The target was a bacterial cystatin domain-containing protein: MSNNSIPGGWTAFNFDLTPEAKKVFTEAVNLVGVTYTPFAFATQVVAGTNYSFLAKAQTVVPNAQTRVVKLHIYQPPQGQPHITQIIDIQP

The starting binder was a nanobody, numbered sequentially along its chain: QLQLVESGGGLVQAGGSMRLSCAASGFTDDDELGWHRQAPGKQRELVAKILSGFIRYDDSVKGRFTISRDNTKNTVYLQMNSLKVEDTAVYYCAARVFNPGDSKFYWGQGTQVTVSS

In silico complex, binder last:
Amino acid sequence: MSNNSIPGGWTAFNFDLTPEAKKVFTEAVNLVGVTYTPFAFATQVVAGTNYSFLAKAQTVVPNAQTRVVKLHIYQPPQGQPHITQIIDIQP
Amino acid sequence: QLQLVESGGGLVQAGGSMRLSCAASGFTDDDELGWHRQAPGKQRELVAKILSGFIRYDDSVKGRFTISRDNTKNTVYLQMNSLKVEDTAVYYCAARVFNPGDSKFYWGQGTQVTVSS
């Protein structure tokens, strides 16, 4: 954790996905039977970067309802990003 | 406008090769393109995807399948080698467009690949 920044602080959600966020999402998200389409993200500086994506989730079946989830993805300083948590967002 | 049209599927013997093509009209290098497949009674699963030169394969096809993208032809390909009966499925071209506040996922119509022993 960096002592020269706001340690552990999350950015606000950005609704304009950056090239880096798109790449992290594409690398980490490979789940069977569900599509995820992110519409916002926030980051947290750690030893690496934590990502919080808000995404629409839709099971790949006819007439599936769209759900909203939060996907937490950790990007280590070296290596591939991976999903750490999926949180279903209820009304 | 935005359109995904697959071709190249069919019947092939185990151990054989096949190349699938997807005409991806209206998509750019900044869009994620890929191939998914669905075998009968199974959920649809990723086969391979590509975004701005980054490529990921499902472990079950790594080393046998190659995804490539020709931006001058707006086409994404899946070269399938060393085919197994387990590769039998409908193969779908897919795209994820990252729009501010409204990202979308698109499916093609699918093309059947049948691998006979």
């Amino acid at each position: 954790m960096s002592n020269n920044s706001i340690p552990g602080g999350w950015t606000a959600f950005n609704f304009d996905l950056t090239p880096e966020a798109k790449k992290v999402f594409t690398e980490a998200v490979n789940l069977v039977g569900v599509t995820y389409t992110p519409f916002a993200f926030a980051t947290q500086v750690v030893a690496g970067t934590n990502y919080s994506f808000l995404a629409k989730a839709q099971t790949v079946v006819p007439n599936a309802q769209t759900r909203v989830v939060k996907l937490h993805i950790y990007q280590p300083p070296q290596g591939q990003p991976h999903i750490t948590q999926i949180i279903d967002i209820q009304p | 406008q935005l359109q995904l049209v697959e071709s190249g599927g069919g019947l092939v013997q185990a151990g054989g090769s096949m190349r699938l093509s997807c005409a991806a009209s209206g998509f750019t290098d900044d869009d994620e393109l890929g191939w998914h497949r669905q075998a009968p009674g199974k959920q649809r699963e990723l086969v391979a995807k590509i975004l701005s030169g980054f490529i990921r394969y499902d472990d079950s096809v790594k080393g046998r399948f190659t995804i490539s993208r020709d931006n001058t032809k707006n086409t994404v390909y899946l070269q399938m080698n060393s085919l197994k009966v387990e590769d039998t499925a409908v193969y779908y071209c897919a795209a994820r467009v990252f729009n501010p506040g409204d990202s979308k996922f698109y499916w093609g119509q699918g093309t059947q690949v049948t691998v006979s022993s």

Every structure and effect described here came from comparing computer predictions of the complex, and none was measured.

The first mutant was S103I, in the binder's CDR3. The serine lay against target T37 and hydrogen-bonded to the backbone of target P38, while its own backbone bonded to target K56. The result was a large predicted loss, so the starting design remained the current lead. The mutant could not be placed reliably on the target, which left no contacts to inspect. Perhaps a branched, nonpolar side chain suited this hydrogen-bonding site poorly.

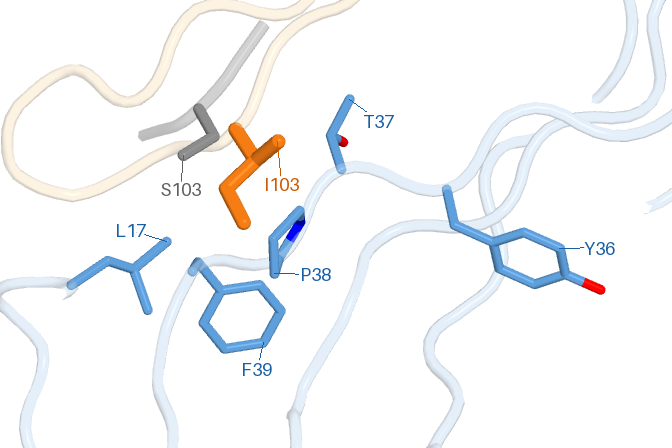
S103I laid onto the earlier design's pose, with the old side chain gray, the new one orange and target L17, Y36, T37, P38 and F39 blue. Dashes in these pictures mark polar contacts in a single prediction; a bond that most other predictions lack is treated as absent in the text.

In CDR2, G53D replaced a glycine that had no consistent contact with the target. Predicted binding was improved, and this mutant became the current lead. The aspartate found no steady partner in this model either, so the contacts did not explain the gain.

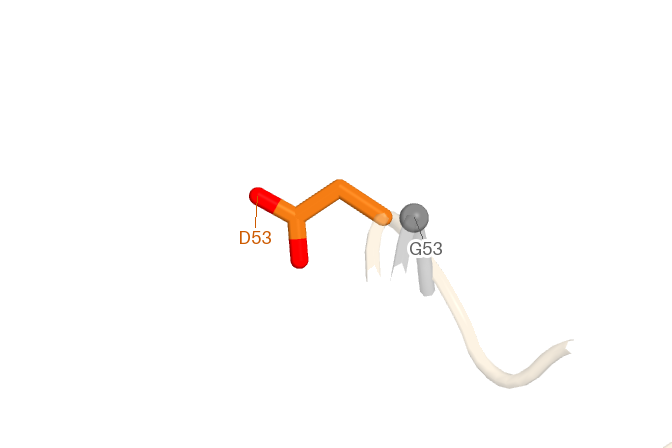
G53D, with no target residue near enough to be drawn.

Next door, F54V shrank a side chain that rested on target helix residues T26 and E27. This brought a predicted gain and was carried forward. The valine sat against target K23 and E27. Binder R56 gained a hydrogen bond to the backbone of target A28, and target N30 switched its hydrogen bond from binder K49 to D58. The smaller residue may have let CDR2 settle better along the helix.

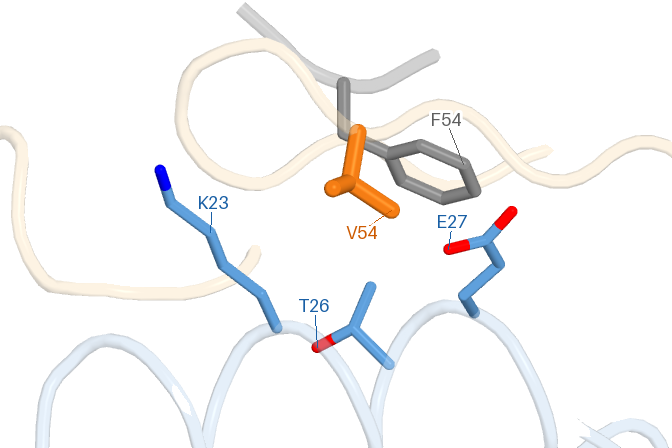
F54V beside target K23, T26 and E27.

Back in CDR3, D102Y replaced an aspartate that formed a salt bridge with target K56. Predicted binding was essentially unchanged, and the current lead stayed. The tyrosine only grazed that lysine, while binder F98 picked up contact with target F25. Either the salt bridge contributed little or the new packing made up for it.

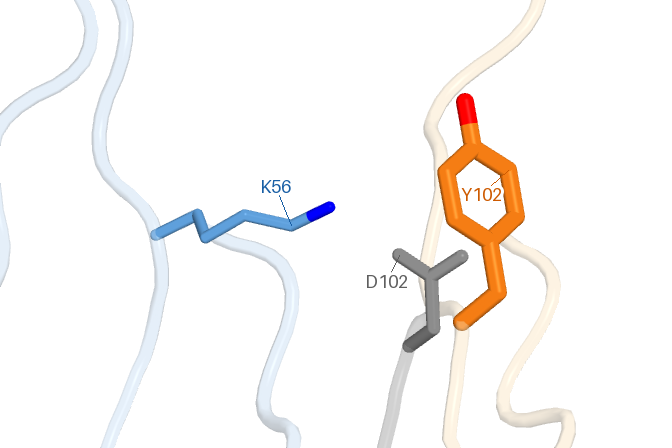
D102Y with target K56.

The CDR2 substitution Y57N removed a ring that just brushed target N30. It made no real difference to predicted binding and was not kept. The asparagine had no lasting contact with the target, suggesting that this position mattered little to the interface.

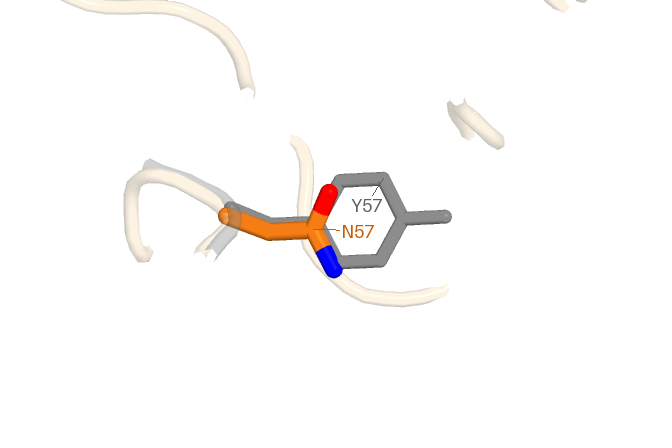
Y57N, with no target residue within drawing range.

One residue along, D58Y put a tyrosine where an aspartate had hydrogen-bonded to target N30. Compared with the current lead, predicted binding was reduced. The ring leaned on target V32, but the bond to N30 was gone, as was the one from binder R56 to the backbone of target A28. The added hydrophobic contact apparently did not repay the lost polar ones.

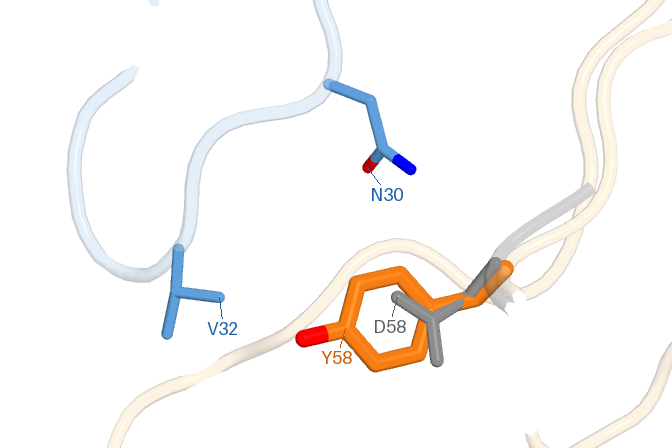
D58Y near target N30 and V32.

S103N returned to the CDR3 serine that touched target T37 and bonded to P38 and K56. Predicted binding improved, making this the current lead. The asparagine preserved the bonds to the P38 backbone and to K56, and its side chain also lay against that lysine and hydrogen-bonded to it. Binder R96 gained contact with target T37, although framework residues Q43, R44 and E45 lost contacts around target V32 and G33. An amide can both donate and accept hydrogen bonds, which probably suited a site between a backbone carbonyl and a lysine.

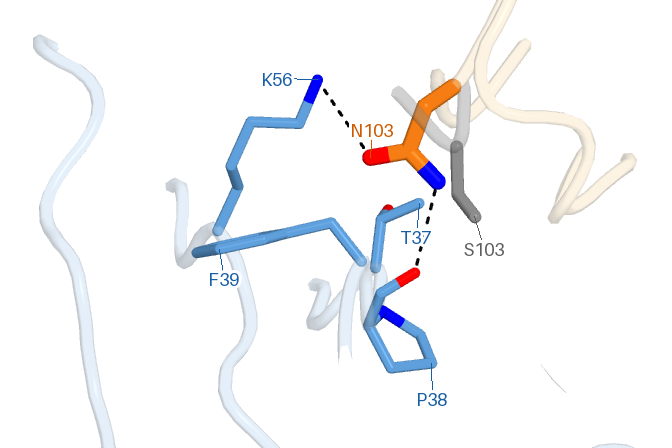
S103N among target T37, P38, F39 and K56.

N103L then exchanged that amide, with its bonds to target P38 and K56, for a hydrocarbon of similar size. Predicted binding was sharply reduced, and the asparagine stayed. The leucine lay on target T37 and F39 and kept only its backbone bond to K56. The framework contacts with target V32 and G33 returned without rescuing it. Polarity, and not size alone, seemed to matter here.

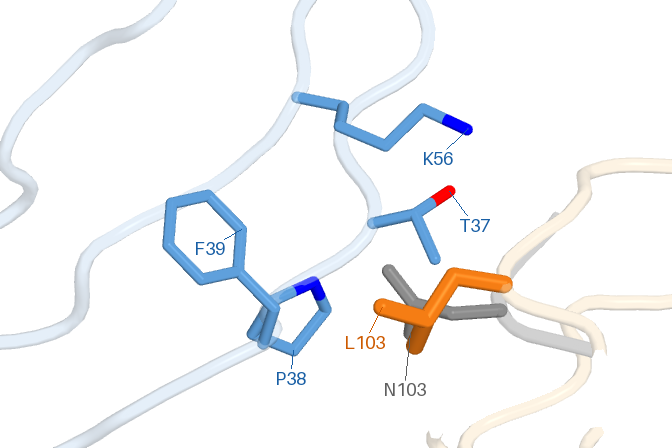
N103L with target T37, P38, F39 and K56.

In CDR2, S52T added a methyl group to a serine in marginal contact with target K23. The mutant was about level with the current lead in predicted binding and was set aside. The threonine was just as peripheral, which may explain the indifference. New contacts from binder E45 to target V32 and from binder R56 to target E27 brought no evident benefit.

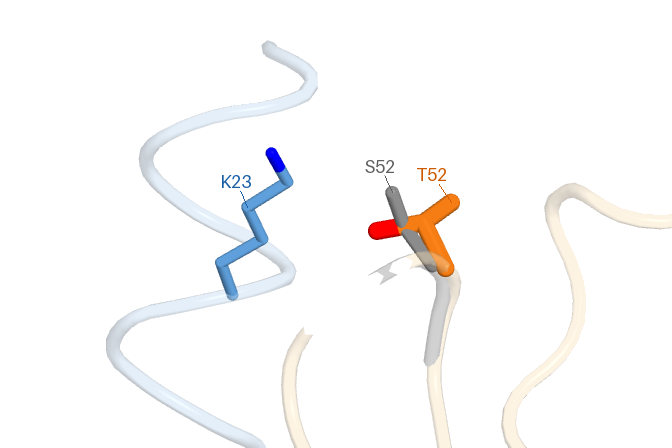
S52T next to target K23.

N103W put an indole ring in place of the CDR3 asparagine that linked target P38 and K56. A large predicted loss followed. The tryptophan met target F39 and retained the backbone bond to K56, and binder Q43 and R44 regained target G33. The amide's hydrogen bonds were missing, however, and packing again appeared to be a poor substitute.

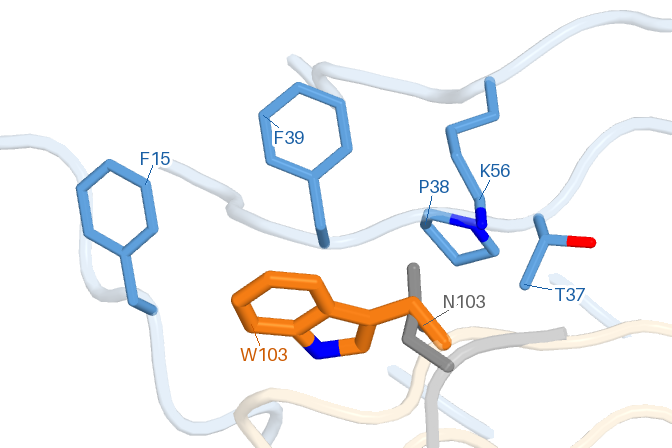
N103W amid target F15, T37, P38, F39 and K56.

K49I changed a CDR2 lysine that lay along target T26 and hydrogen-bonded to the backbones of T26 and V29. Predicted binding was reduced, so the lysine was retained. Isoleucine still touched T26 but could donate nothing to those carbonyls, a likely reason for the loss. Binder R56 gained contact with target E27, while binder N103 lost its side-chain bond to target K56.

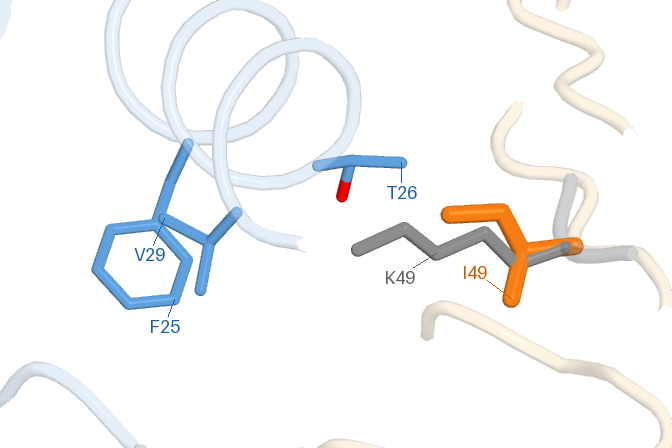
K49I facing target F25, T26 and V29.

Also in CDR2, R56K replaced an arginine that bonded to the backbones of target E27 and A28. Here predicted binding held steady, and the current lead was kept. The lysine simply rested against E27, so the arginine's hydrogen bonds looked dispensable.

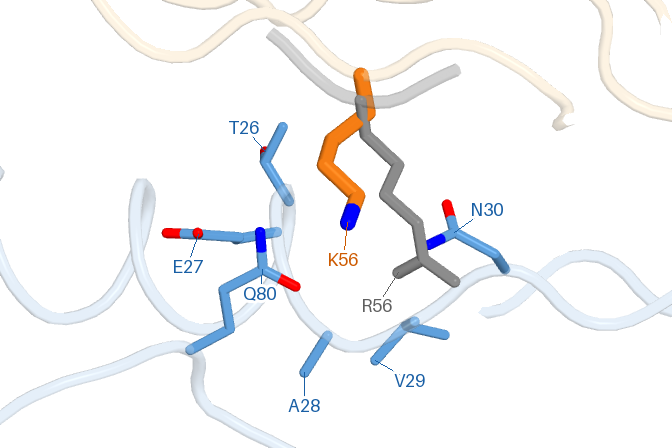
R56K with target T26, E27, A28, V29, N30 and Q80.

L51T shortened a CDR2 leucine that spanned K22, K23 and T26 on the target helix. The outcome was a predicted loss. Threonine reached only T26. Binder D53, which in the current lead formed a salt bridge with target K23, now merely touched it, and binder N103 lost its side-chain bond to target K56. New contacts from binder V54 to target T26 and from N103 to target P38 did not compensate. Leucine's longer hydrocarbon probably covered the nonpolar stems of the lysines better.

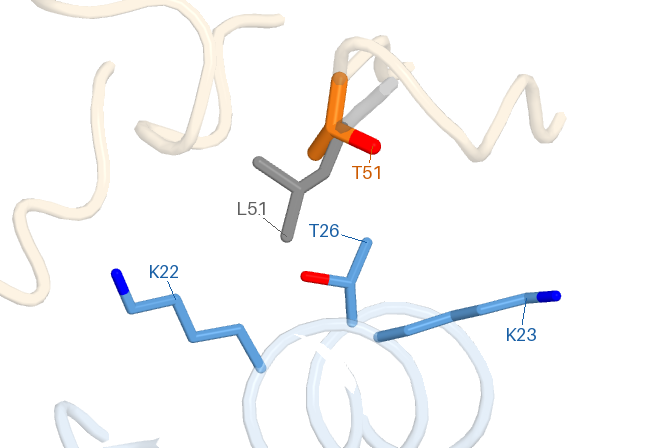
L51T against target K22, K23 and T26.

In CDR3, K104E reversed the charge of a residue that only skimmed target T37. There was neither a predicted gain nor a loss, and the substitution was not adopted. The glutamate did form a salt bridge with target K56, but surface charge pairs often yield little once the cost of shedding water is paid, and that may have applied here.

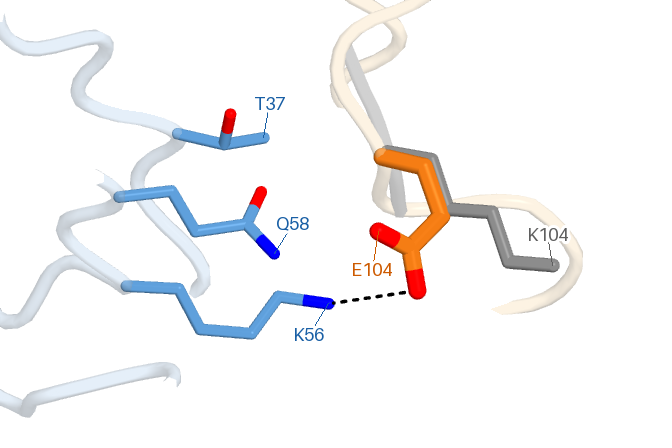
K104E near target T37, K56 and Q58.

N103D turned the amide that bonded to target P38 and K56 into a carboxylate of nearly the same shape. Predicted binding fell below that of the current lead. The aspartate touched target F39, kept its backbone bond to K56 and formed a salt bridge with it, but the bond to P38 disappeared. A charged aspartate has no side-chain hydrogen to offer a carbonyl, which pointed to the donor as an important part of asparagine's contribution.

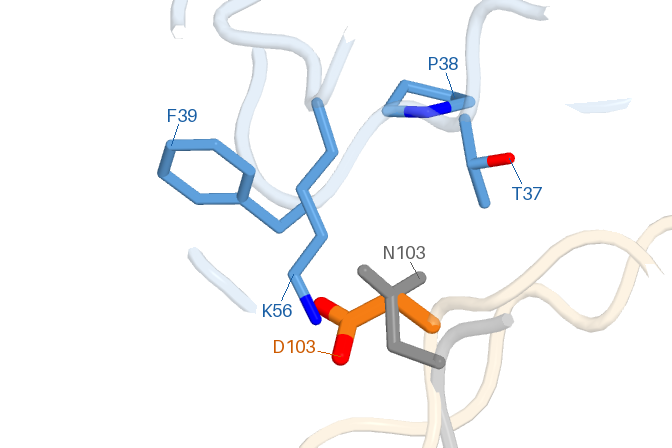
N103D beside target T37, P38, F39 and K56.

F98Y added a hydroxyl to the CDR3 ring nestled among target L17, K22 and P38. Predicted binding was effectively unchanged, and phenylalanine stayed. The tyrosine kept those neighbors, reached target F25 and hydrogen-bonded to the backbones of K22 and T26 and to the T26 side chain. Binder R56 also met target E27. The new bonds may only have offset the cost of burying a polar group.

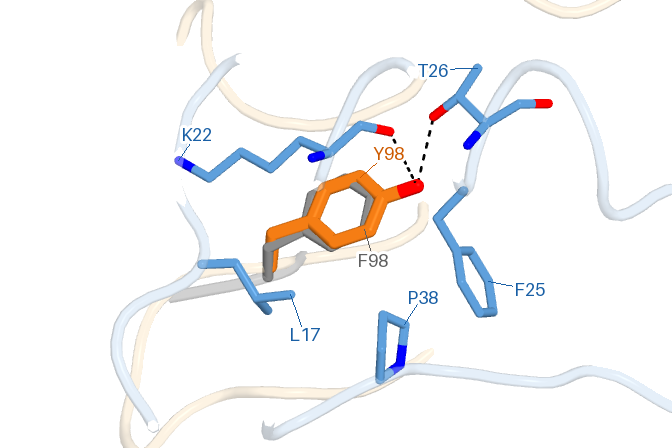
F98Y among target L17, K22, F25, T26 and P38.

R56T put a short, neutral residue in place of the CDR2 arginine bonded to the backbones of target E27 and A28. This left predicted binding about the same, and the current lead stood. The threonine made only glancing contact with target T26 and E27, suggesting that neither length nor positive charge was needed here.

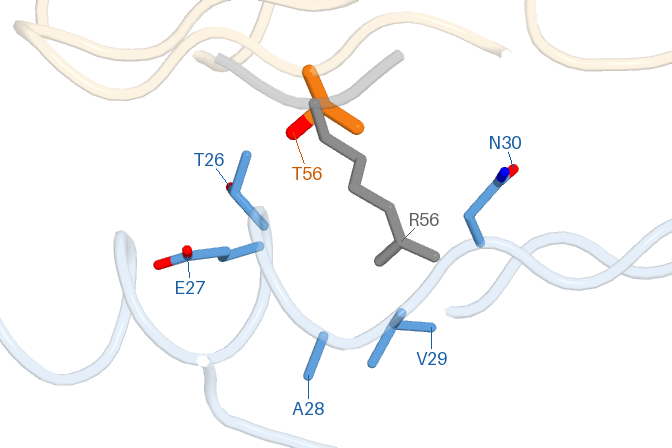
R56T with target T26, E27, A28, V29 and N30.

The best design overall carried G53D, F54V and S103N, and its predicted binding was greatly improved over the start, with a confidently modelled interface. Its sequence was: QLQLVESGGGLVQAGGSMRLSCAASGFTDDDELGWHRQAPGKQRELVAKILSDVIRYDDSVKGRFTISRDNTKNTVYLQMNSLKVEDTAVYYCAARVFNPGDNKFYWGQGTQVTVSS

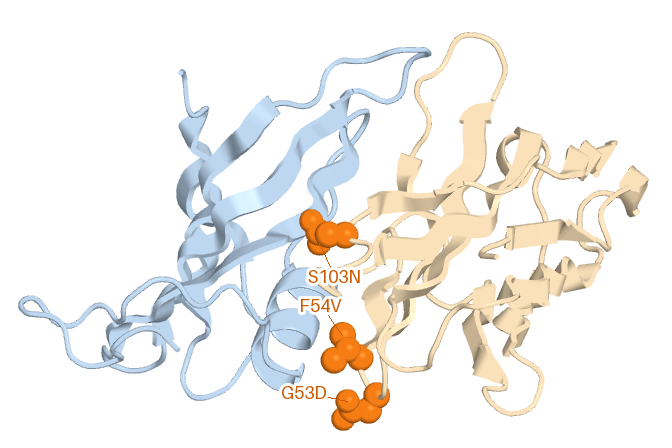
The whole final complex, with the target pale blue, the binder pale orange and the side chains changed by G53D, F54V and S103N as orange spheres.

So what did this target want from a binder? Along its helix, the predictions favored a lysine at binder position 49 to reach backbone carbonyls, a leucine at 51 for hydrophobic cover, and a compact valine at 54. They also favored aspartate at 53, which paired with target K23 in the final model. At target P38 and K56, they favored a small polar residue at binder position 103 that could both donate and accept hydrogen bonds, with asparagine the best of those tried. Either phenylalanine or tyrosine served at 98. Binder R96, F105 and W107 also lined the target strand around T35 to T37, although they were never varied.

The predictions argued most strongly against hydrophobic residues at 103, and also against aspartate there, isoleucine at 49, threonine at 51 and tyrosine at 58. They were indifferent to the substitutions tried at 52, 56, 57, 102 and 104, where even an added salt bridge brought no predicted gain.